The target is a TusA family sulfurtransferase from Sulfolobaceae.

Target sequence: MSSEPLKTREPDDTLDVIGESCPVPEMMAGKKLRKMKAGQVLEVLTDHQPAVDVTLPSLCKNLGYPYAVFKDGDVYKFRILKVG

Starting nanobody, numbered sequentially along the chain: QVQLVESGGGLVQAGGSLRLSCAASGSTSDIKVMGWYRQAPGKQRELVAAIFIGGFTVYADSVKGRFTISRGNAKNTVYLQMNSLSVEDTAVYYCAAGTSLEVEKAYRPGGWNYWGQGTQVTVSS

Predicted complex (target, then binder):
């Protein structure tokens, strides 16, 4: 069983930060999320492992936003659900 | 540490309803998700429903439209309203709590940090 709703749901916005290192992925994700509405999904595209393992999860934990991550080739798709 | 206590299980006729409750106590500030798993005899423990802080919910396909997970006012209590029960819903139902906001972890038993002792739900035909 998988996280089908978040993993299969089309994102409402996409942030392409492939090639960027910390703090760019999490800083720009935070900026996008502030402009989004509750219930919307942001997809962050990154190839930077520390963003996937540490800083994006930490951003989500600080904001209280559920997330899912999966890999497509050399790129991670990090999806964040903005809640409340 | 966190302790989870389930209640509300029992015997019910097919087509009937039950409401399960789970109360969490102890060091609950790090809990980000609570939910329900079930295990029928001879089967693996499977996710039924989960609710994240902020109200995001996930459900197993087999219970969508029939079961509803909700959070109590105190946020340390979750409920599972089970409607239109059938014999296939017979199982031990376990409350679980986790500390991660990663949605995929909810689908794996190993993604959860705390478990209740379980409550039996038996649906008779």
């Amino acid at each position: 069983m998988s996280s089908e709703p978040l993993k299969t749901r089309e994102p409402d916005d996409t942030l392409d930060v492939i090639g960027e290192s910390c703090p760019v992925p999490e800083m720009m994700a935070g900026k996008k999320l502030r402009k989004m509405k509750a219930g919307q999904v942001l997809e962050v595209l990154t190839d930077h492992q520390p963003a996937v393992d540490v800083t994006l999860p930490s951003l989500c934990k600080n904001l209280g936003y559920p997330y899912a991550v999966f890999k497509d080739g050399d790129v991670y798709k990090f999806r964040i659900l903005k809640v409340g | 540490q966190v302790q989870l206590v389930e209640s509300g299980g029992g015997l019910v006729q097919a087509g009937g309803s039950l409401r399960l409750s789970c109360a969490a106590s102890g060091s609950t500030s790090d809990i980000k998700v609570m939910g329900w798993y079930r295990q029928a005899p001879g089967k693996q423990r499977e996710l039924v429903a989960a609710i994240f802080i902020g109200g995001f919910t996930v459900y197993a396909d087999s219970v969508k439209g029939r079961f509803t997970i909700s959070r109590g006012n105190a946020k340390n209590t979750v409920y599972l309203q089970m409607n239109s029960l059938s014999v296939e819903d017979t199982a031990v139902y376990y409350c679980a709590a986790g500390t991660s906001l990663e949605v995929e972890k909810a689908y794996r038993p190993g993604g959860w940090n705390y478990w209740g002792q379980g409550t039996q739900v038996t649906v008779s035909s």

Every structure and binding outcome here is a computed prediction, not a measurement.

The first mutant carries F56V, and it is predicted to bind more weakly than the starting design, our incumbent. The binder's Phe56, in CDR2, rests against target Pro66 and Leu81. Valine keeps Leu81 but trades Pro66 for Leu6 as the binder shifts, suggesting it is too short to fill the same space.

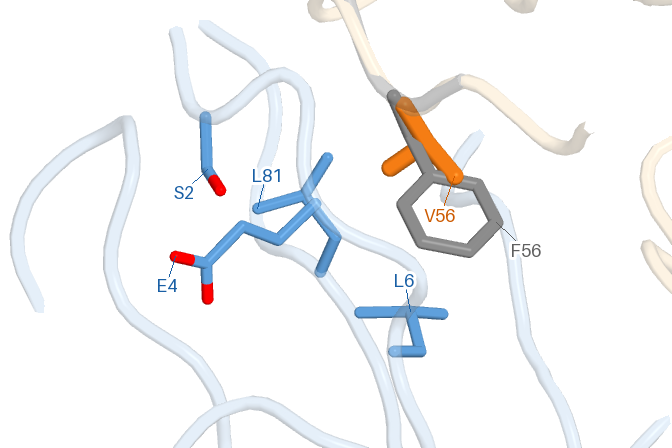
F56V near target Leu6 and Leu81, with the old binder laid onto the new pose, the old side chain gray, the new one orange and target residues blue. These views use one predicted model apiece and draw its polar contacts as dashes; the text goes by what most predictions agree on, which may be fewer bonds.

Pairing L101I with Y107K in CDR3 sends predicted affinity sharply down. Leu101 lies against target Lys61 and the stretch from Gly64 to Tyr67, sharing a backbone hydrogen bond with Tyr67, while Tyr107 only grazes target Pro5. The mutant cannot be placed reliably on the target, and neither swap can be blamed alone.

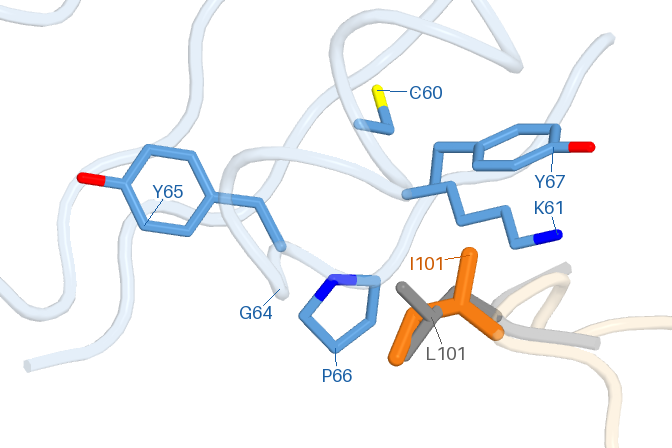
L101I beside target Lys61, Pro66 and Tyr67.

The Y107L variant underperforms the incumbent in modelled binding. Leucine brushes target Ser3 instead of Pro5, and the pose moves, separating binder Lys32 from target Lys61 and binder Phe56 from target Pro66. Those losses may outweigh new CDR2 contacts with target Pro5 and Leu6.

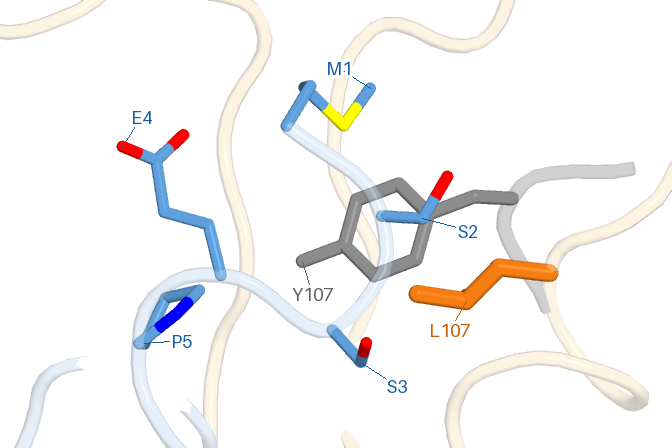
Y107L beside target Met1 through Pro5.

What E102D does to predicted binding is leave it about where it was. This CDR3 residue leans on target Tyr67 as either glutamate or the shorter aspartate, so the extra length seems unnecessary. The incumbent stays.

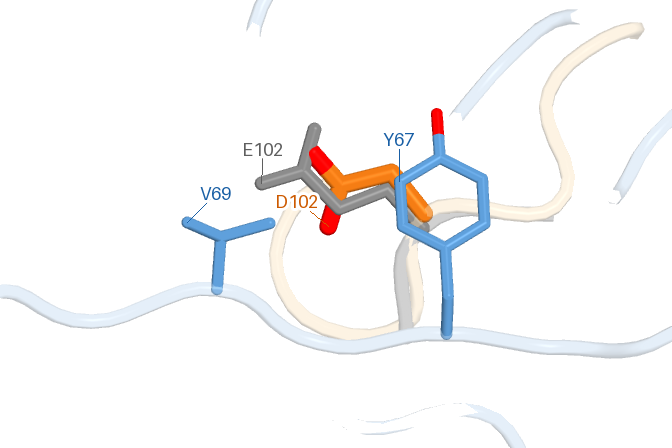
E102D with target Tyr67 and Val69.

Introduced into CDR3, V103I improves predicted binding. Valine touches target Pro66 and pairs its backbone with that of Tyr67. Isoleucine keeps both interactions and also packs against target Glu4, Leu6 and Tyr67, so its extra carbon probably fills spare room. Elsewhere, binder Phe56 and Val58 reach target Pro5, and binder Tyr107 hydrogen-bonds to the backbone of target Ser3. This mutant becomes the incumbent.

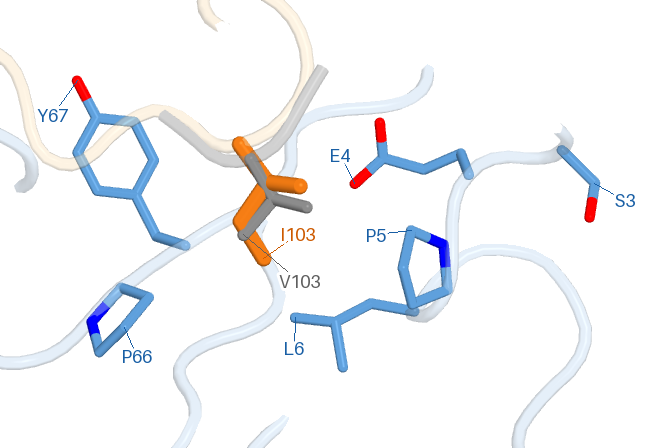
V103I among target Glu4, Leu6, Pro66 and Tyr67.

Next come L101M and E102S together, and this mutant is expected to bind more strongly than the incumbent. The long, flexible methionine keeps leucine's contacts and extends to Cys60 in a target helix, while serine stays against target Tyr67. Binder Asp30 gains a salt bridge to target Lys61, and binder Glu104 now meets target Ala68 and hydrogen-bonds to the backbone of Val69. The credit cannot be divided, and both swaps carry forward.

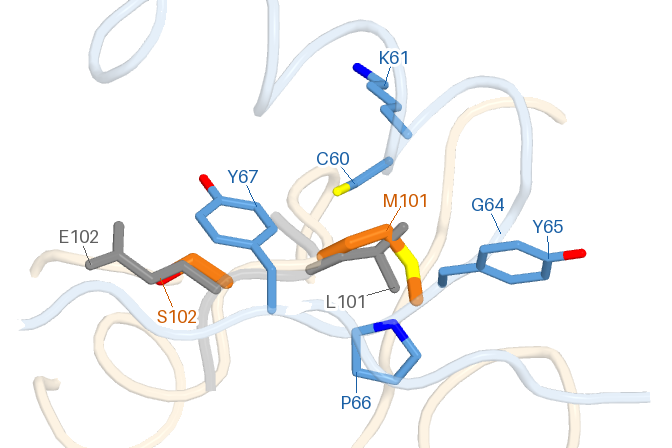
L101M and E102S with target Cys60, Lys61 and Gly64 through Tyr67.

With T99W and I103F, computed affinity drops steeply. In CDR3, Thr99 offers a backbone hydrogen bond to target Lys61, and Ile103 now nestles among target Pro5, Leu6, Pro66 and Tyr67. Two bulky rings could crowd these sites, but no trustworthy pose emerges to show it.

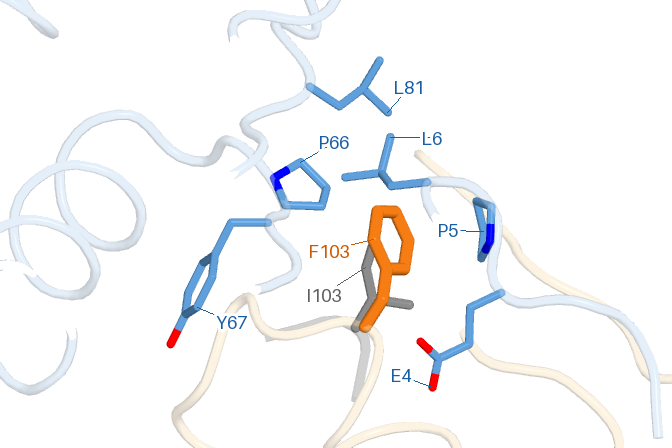
I103F with target Pro5, Leu6, Pro66 and Tyr67.

The M101G variant falls far short of the incumbent in predicted binding. Methionine spans the target surface from Cys60 to Tyr67, and with glycine the binder finds no convincing placement. Losing the side chain probably removes important packing, and may also loosen the backbone that pairs with Tyr67.

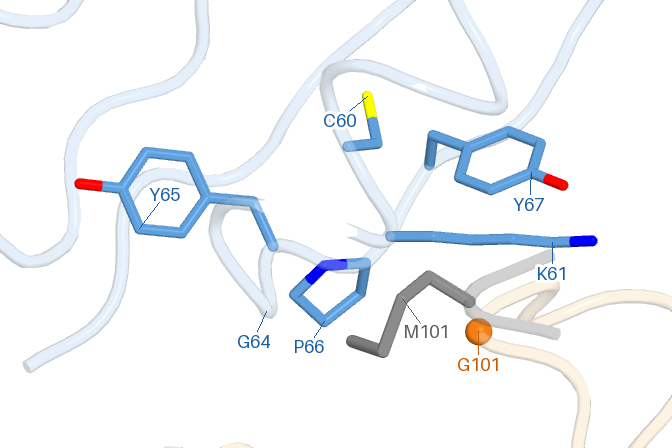
M101G facing target Cys60, Lys61 and Gly64 through Tyr67.

What Y107L does on the current incumbent is leave modelled binding essentially unchanged. Tyrosine's hydrogen bond to the backbone of target Ser3 gives way to leucine packing against Met1 and Glu4, apparently an even trade, and the swap is not kept. The same swap hurt the starting design, so its cost depends on the surrounding sequence.

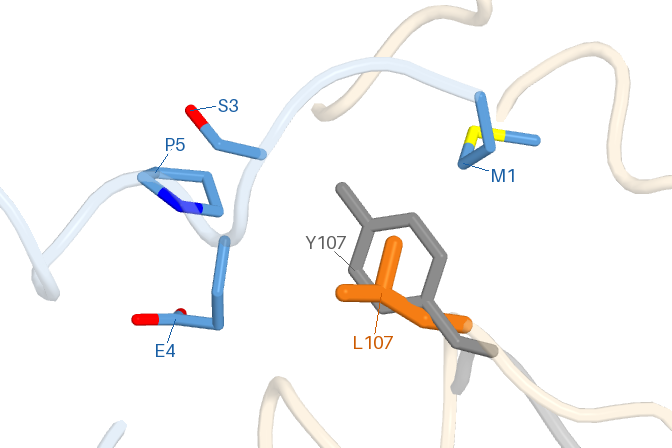
Y107L near target Met1, Ser3 and Glu4.

Introduced together, K32W and I103N severely impair predicted binding. Lys32, in CDR1, lies against target Lys61, and Ile103 occupies a largely nonpolar patch where asparagine's amide would probably be poorly satisfied. The mutant's position is uncertain, however, and the tryptophan could also be responsible.

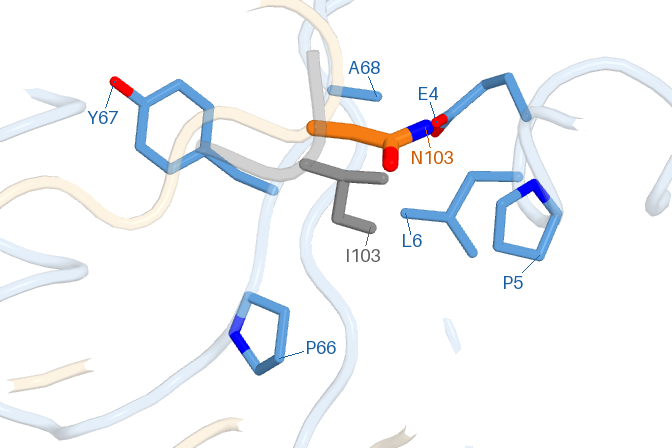
I103N, with the variant laid onto the earlier design's pose, near target Leu6, Pro66 and Tyr67.

The next mutant, E104R, is predicted to bind far more weakly than the incumbent. Glu104 sits along a target strand, touching Ala68 and hydrogen-bonding to the backbone of Val69. Arginine loses both and only skims target Met1, Glu4, Val69 and Phe70. A backbone NH needs a hydrogen bond acceptor, which arginine's side chain lacks, and that may explain the loss.

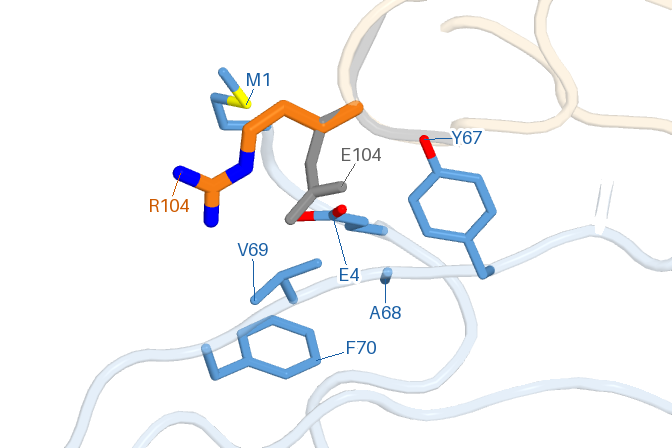
E104R beside target Glu4, Ala68, Val69 and Phe70.

For V58D plus E104V, modelled affinity is well down. In CDR2, aspartate hardly reaches target Pro5, where Val58 had packed, and binder Phe56 loses that proline too. Valine at 104 keeps target Ala68 but cannot make the side-chain hydrogen bond to Val69. Either swap could account for the result.

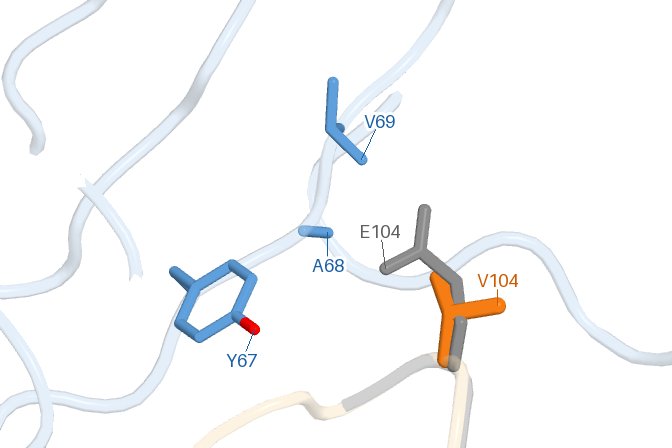
E104V with target Tyr67, Ala68 and Val69.

The F56W variant trails the incumbent by a wide margin in predicted binding. Tryptophan touches target Pro5, Pro66 and Leu81, just as phenylalanine does, so the contacts do not explain the drop. The larger ring may simply fit less comfortably.

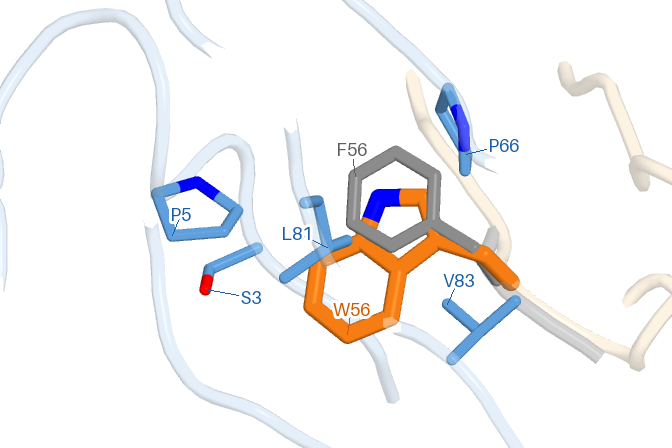
F56W among target Pro5, Pro66 and Leu81.

What I103F alone does to computed binding is weaken it greatly. The ring keeps isoleucine's contacts and adds target Glu4, but neighbouring binder Glu104 loses its hold on target Ala68 and Val69. Extra bulk at one position seems to dislodge the next.

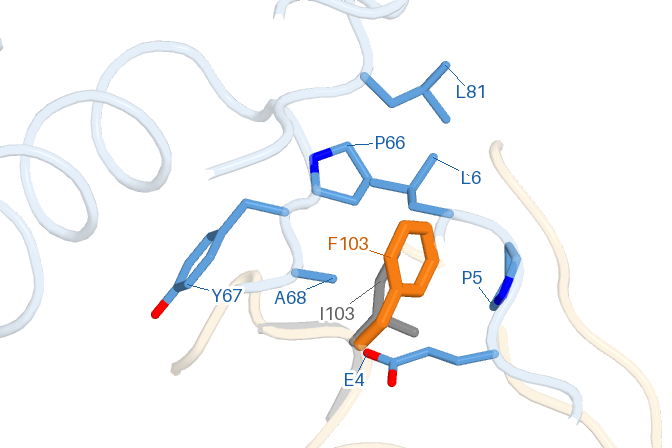
I103F with target Glu4, Leu6, Pro66, Tyr67 and Ala68.

When introduced into this binder, I53A and T99E impair predicted binding. Ile53, in CDR2, covers target Gly64, whereas alanine only brushes Gly64 and Val83. Glu99 retains the backbone hydrogen bond to target Lys61, but binder Asp30 loses its salt bridge to that lysine. Reduced packing and disturbed charge pairing are both plausible causes.

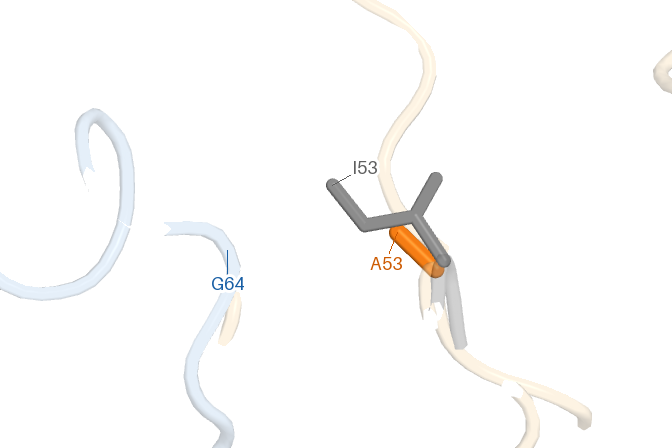
I53A next to target Gly64.

Then comes F56L, expected to bind about as strongly as the incumbent. Leucine gives up target Pro5 but holds Pro66 and Leu81. Since the weaker valine mutant lost Pro66, spanning those two residues may be what matters here. Phe56 stays.

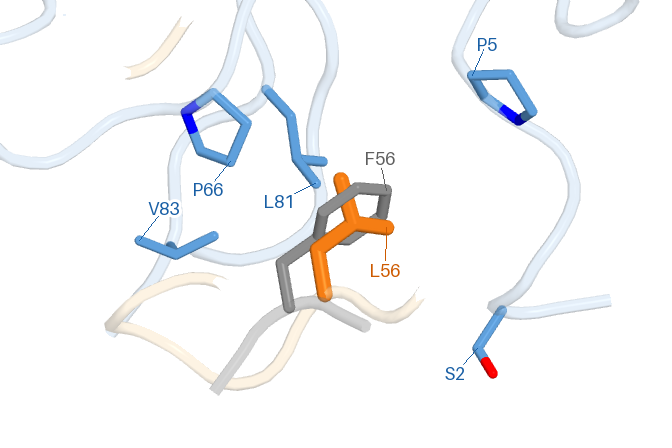
F56L near target Pro5, Pro66 and Leu81.

With S102I, predicted affinity plunges. Serine sits against target Tyr67, and the isoleucine mutant yields no dependable pose. Glutamate, aspartate and serine have all been accommodated here, so a greasy side chain that branches close to the backbone may suit this part of CDR3 poorly.

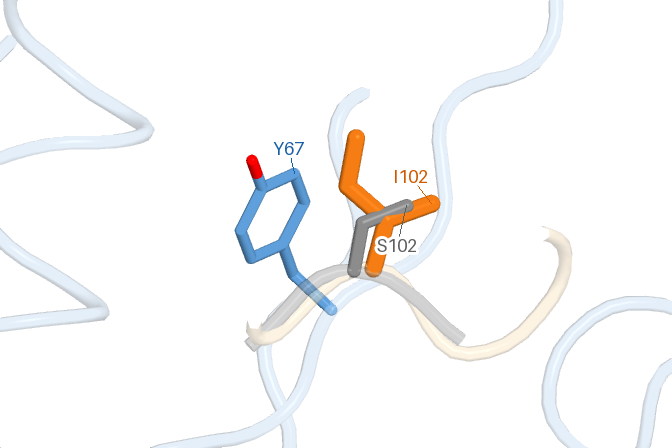
S102I beside target Tyr67.

The E104Q variant outperforms the incumbent in modelled binding. Glutamine preserves the contact with target Ala68 and the hydrogen bond to Val69's backbone, adds packing against Val69 and Glu4, and hydrogen-bonds to Glu4 as well. Its neutral amide can both accept and donate, which probably suits an acidic neighbour better than another negative charge does. This is the new incumbent.

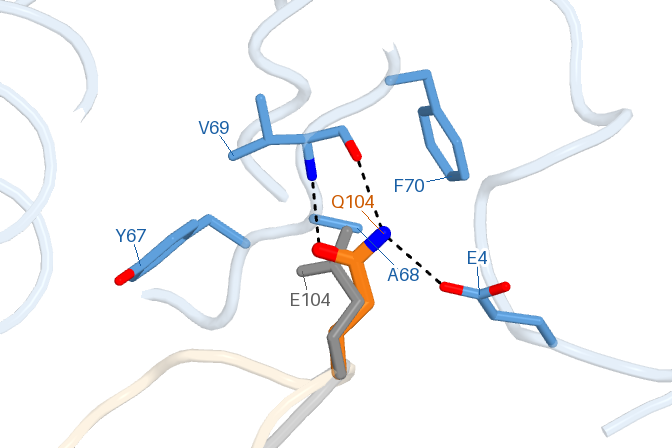
E104Q with target Glu4, Ala68 and Val69.

What Q104V does to predicted binding is weaken it sharply. Valine loses glutamine's hydrogen bonds and makes only glancing contact with target Glu4, Tyr67 and Ala68. It appears to lack both the reach and the polar tip this site favors, so Gln104 remains.

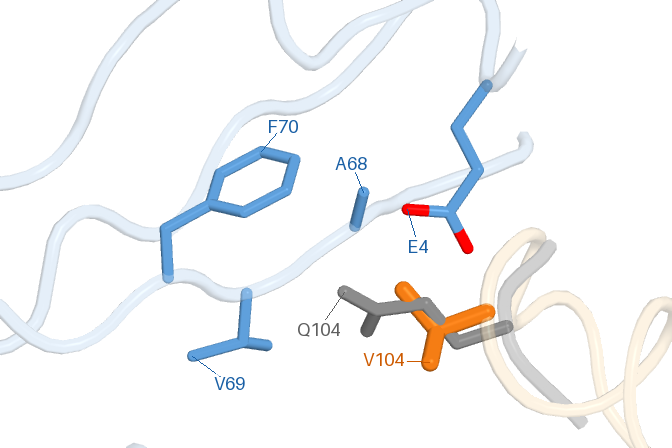
Q104V near target Glu4, Ala68 and Val69.

The best design overall combines L101M, E102S, V103I and E104Q, and is predicted to bind far better than the starting nanobody.

Final sequence: QVQLVESGGGLVQAGGSLRLSCAASGSTSDIKVMGWYRQAPGKQRELVAAIFIGGFTVYADSVKGRFTISRGNAKNTVYLQMNSLSVEDTAVYYCAAGTSMSIQKAYRPGGWNYWGQGTQVTVSS

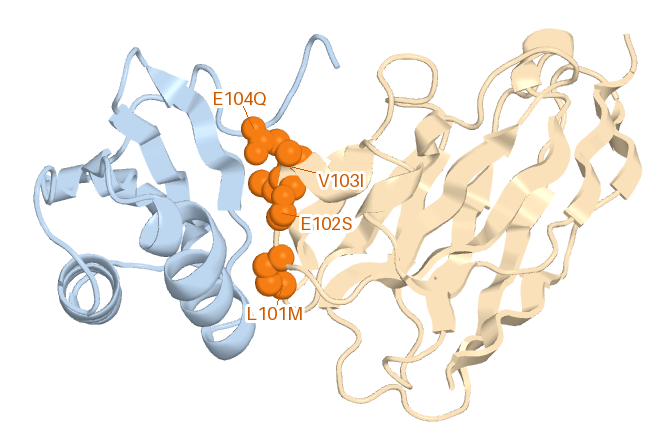
The whole final complex, with the target pale blue, the binder pale orange and the side chains that differ from the start as orange spheres.

The predictions favor a binder whose CDR3 runs along the target's Tyr67 to Val69 strand, with binder residues 101 and 103 making backbone hydrogen bonds to Tyr67. They favor a long nonpolar side chain such as methionine at 101, a polar one such as serine at 102, and isoleucine at 103. At 104, glutamine does best, linking the target's Val69 backbone with Glu4.

Around that core, the models favor phenylalanine or leucine at binder position 56, against target Pro66 and Leu81. Binder Ile53 and Val58 add nonpolar packing, while Asp30, Lys32 and Thr99 engage target Lys61, though none of these was changed alone. The swaps to avoid, by these predictions, are glycine at 101, isoleucine at 102, phenylalanine at 103, arginine or valine at 104, and valine or tryptophan at 56.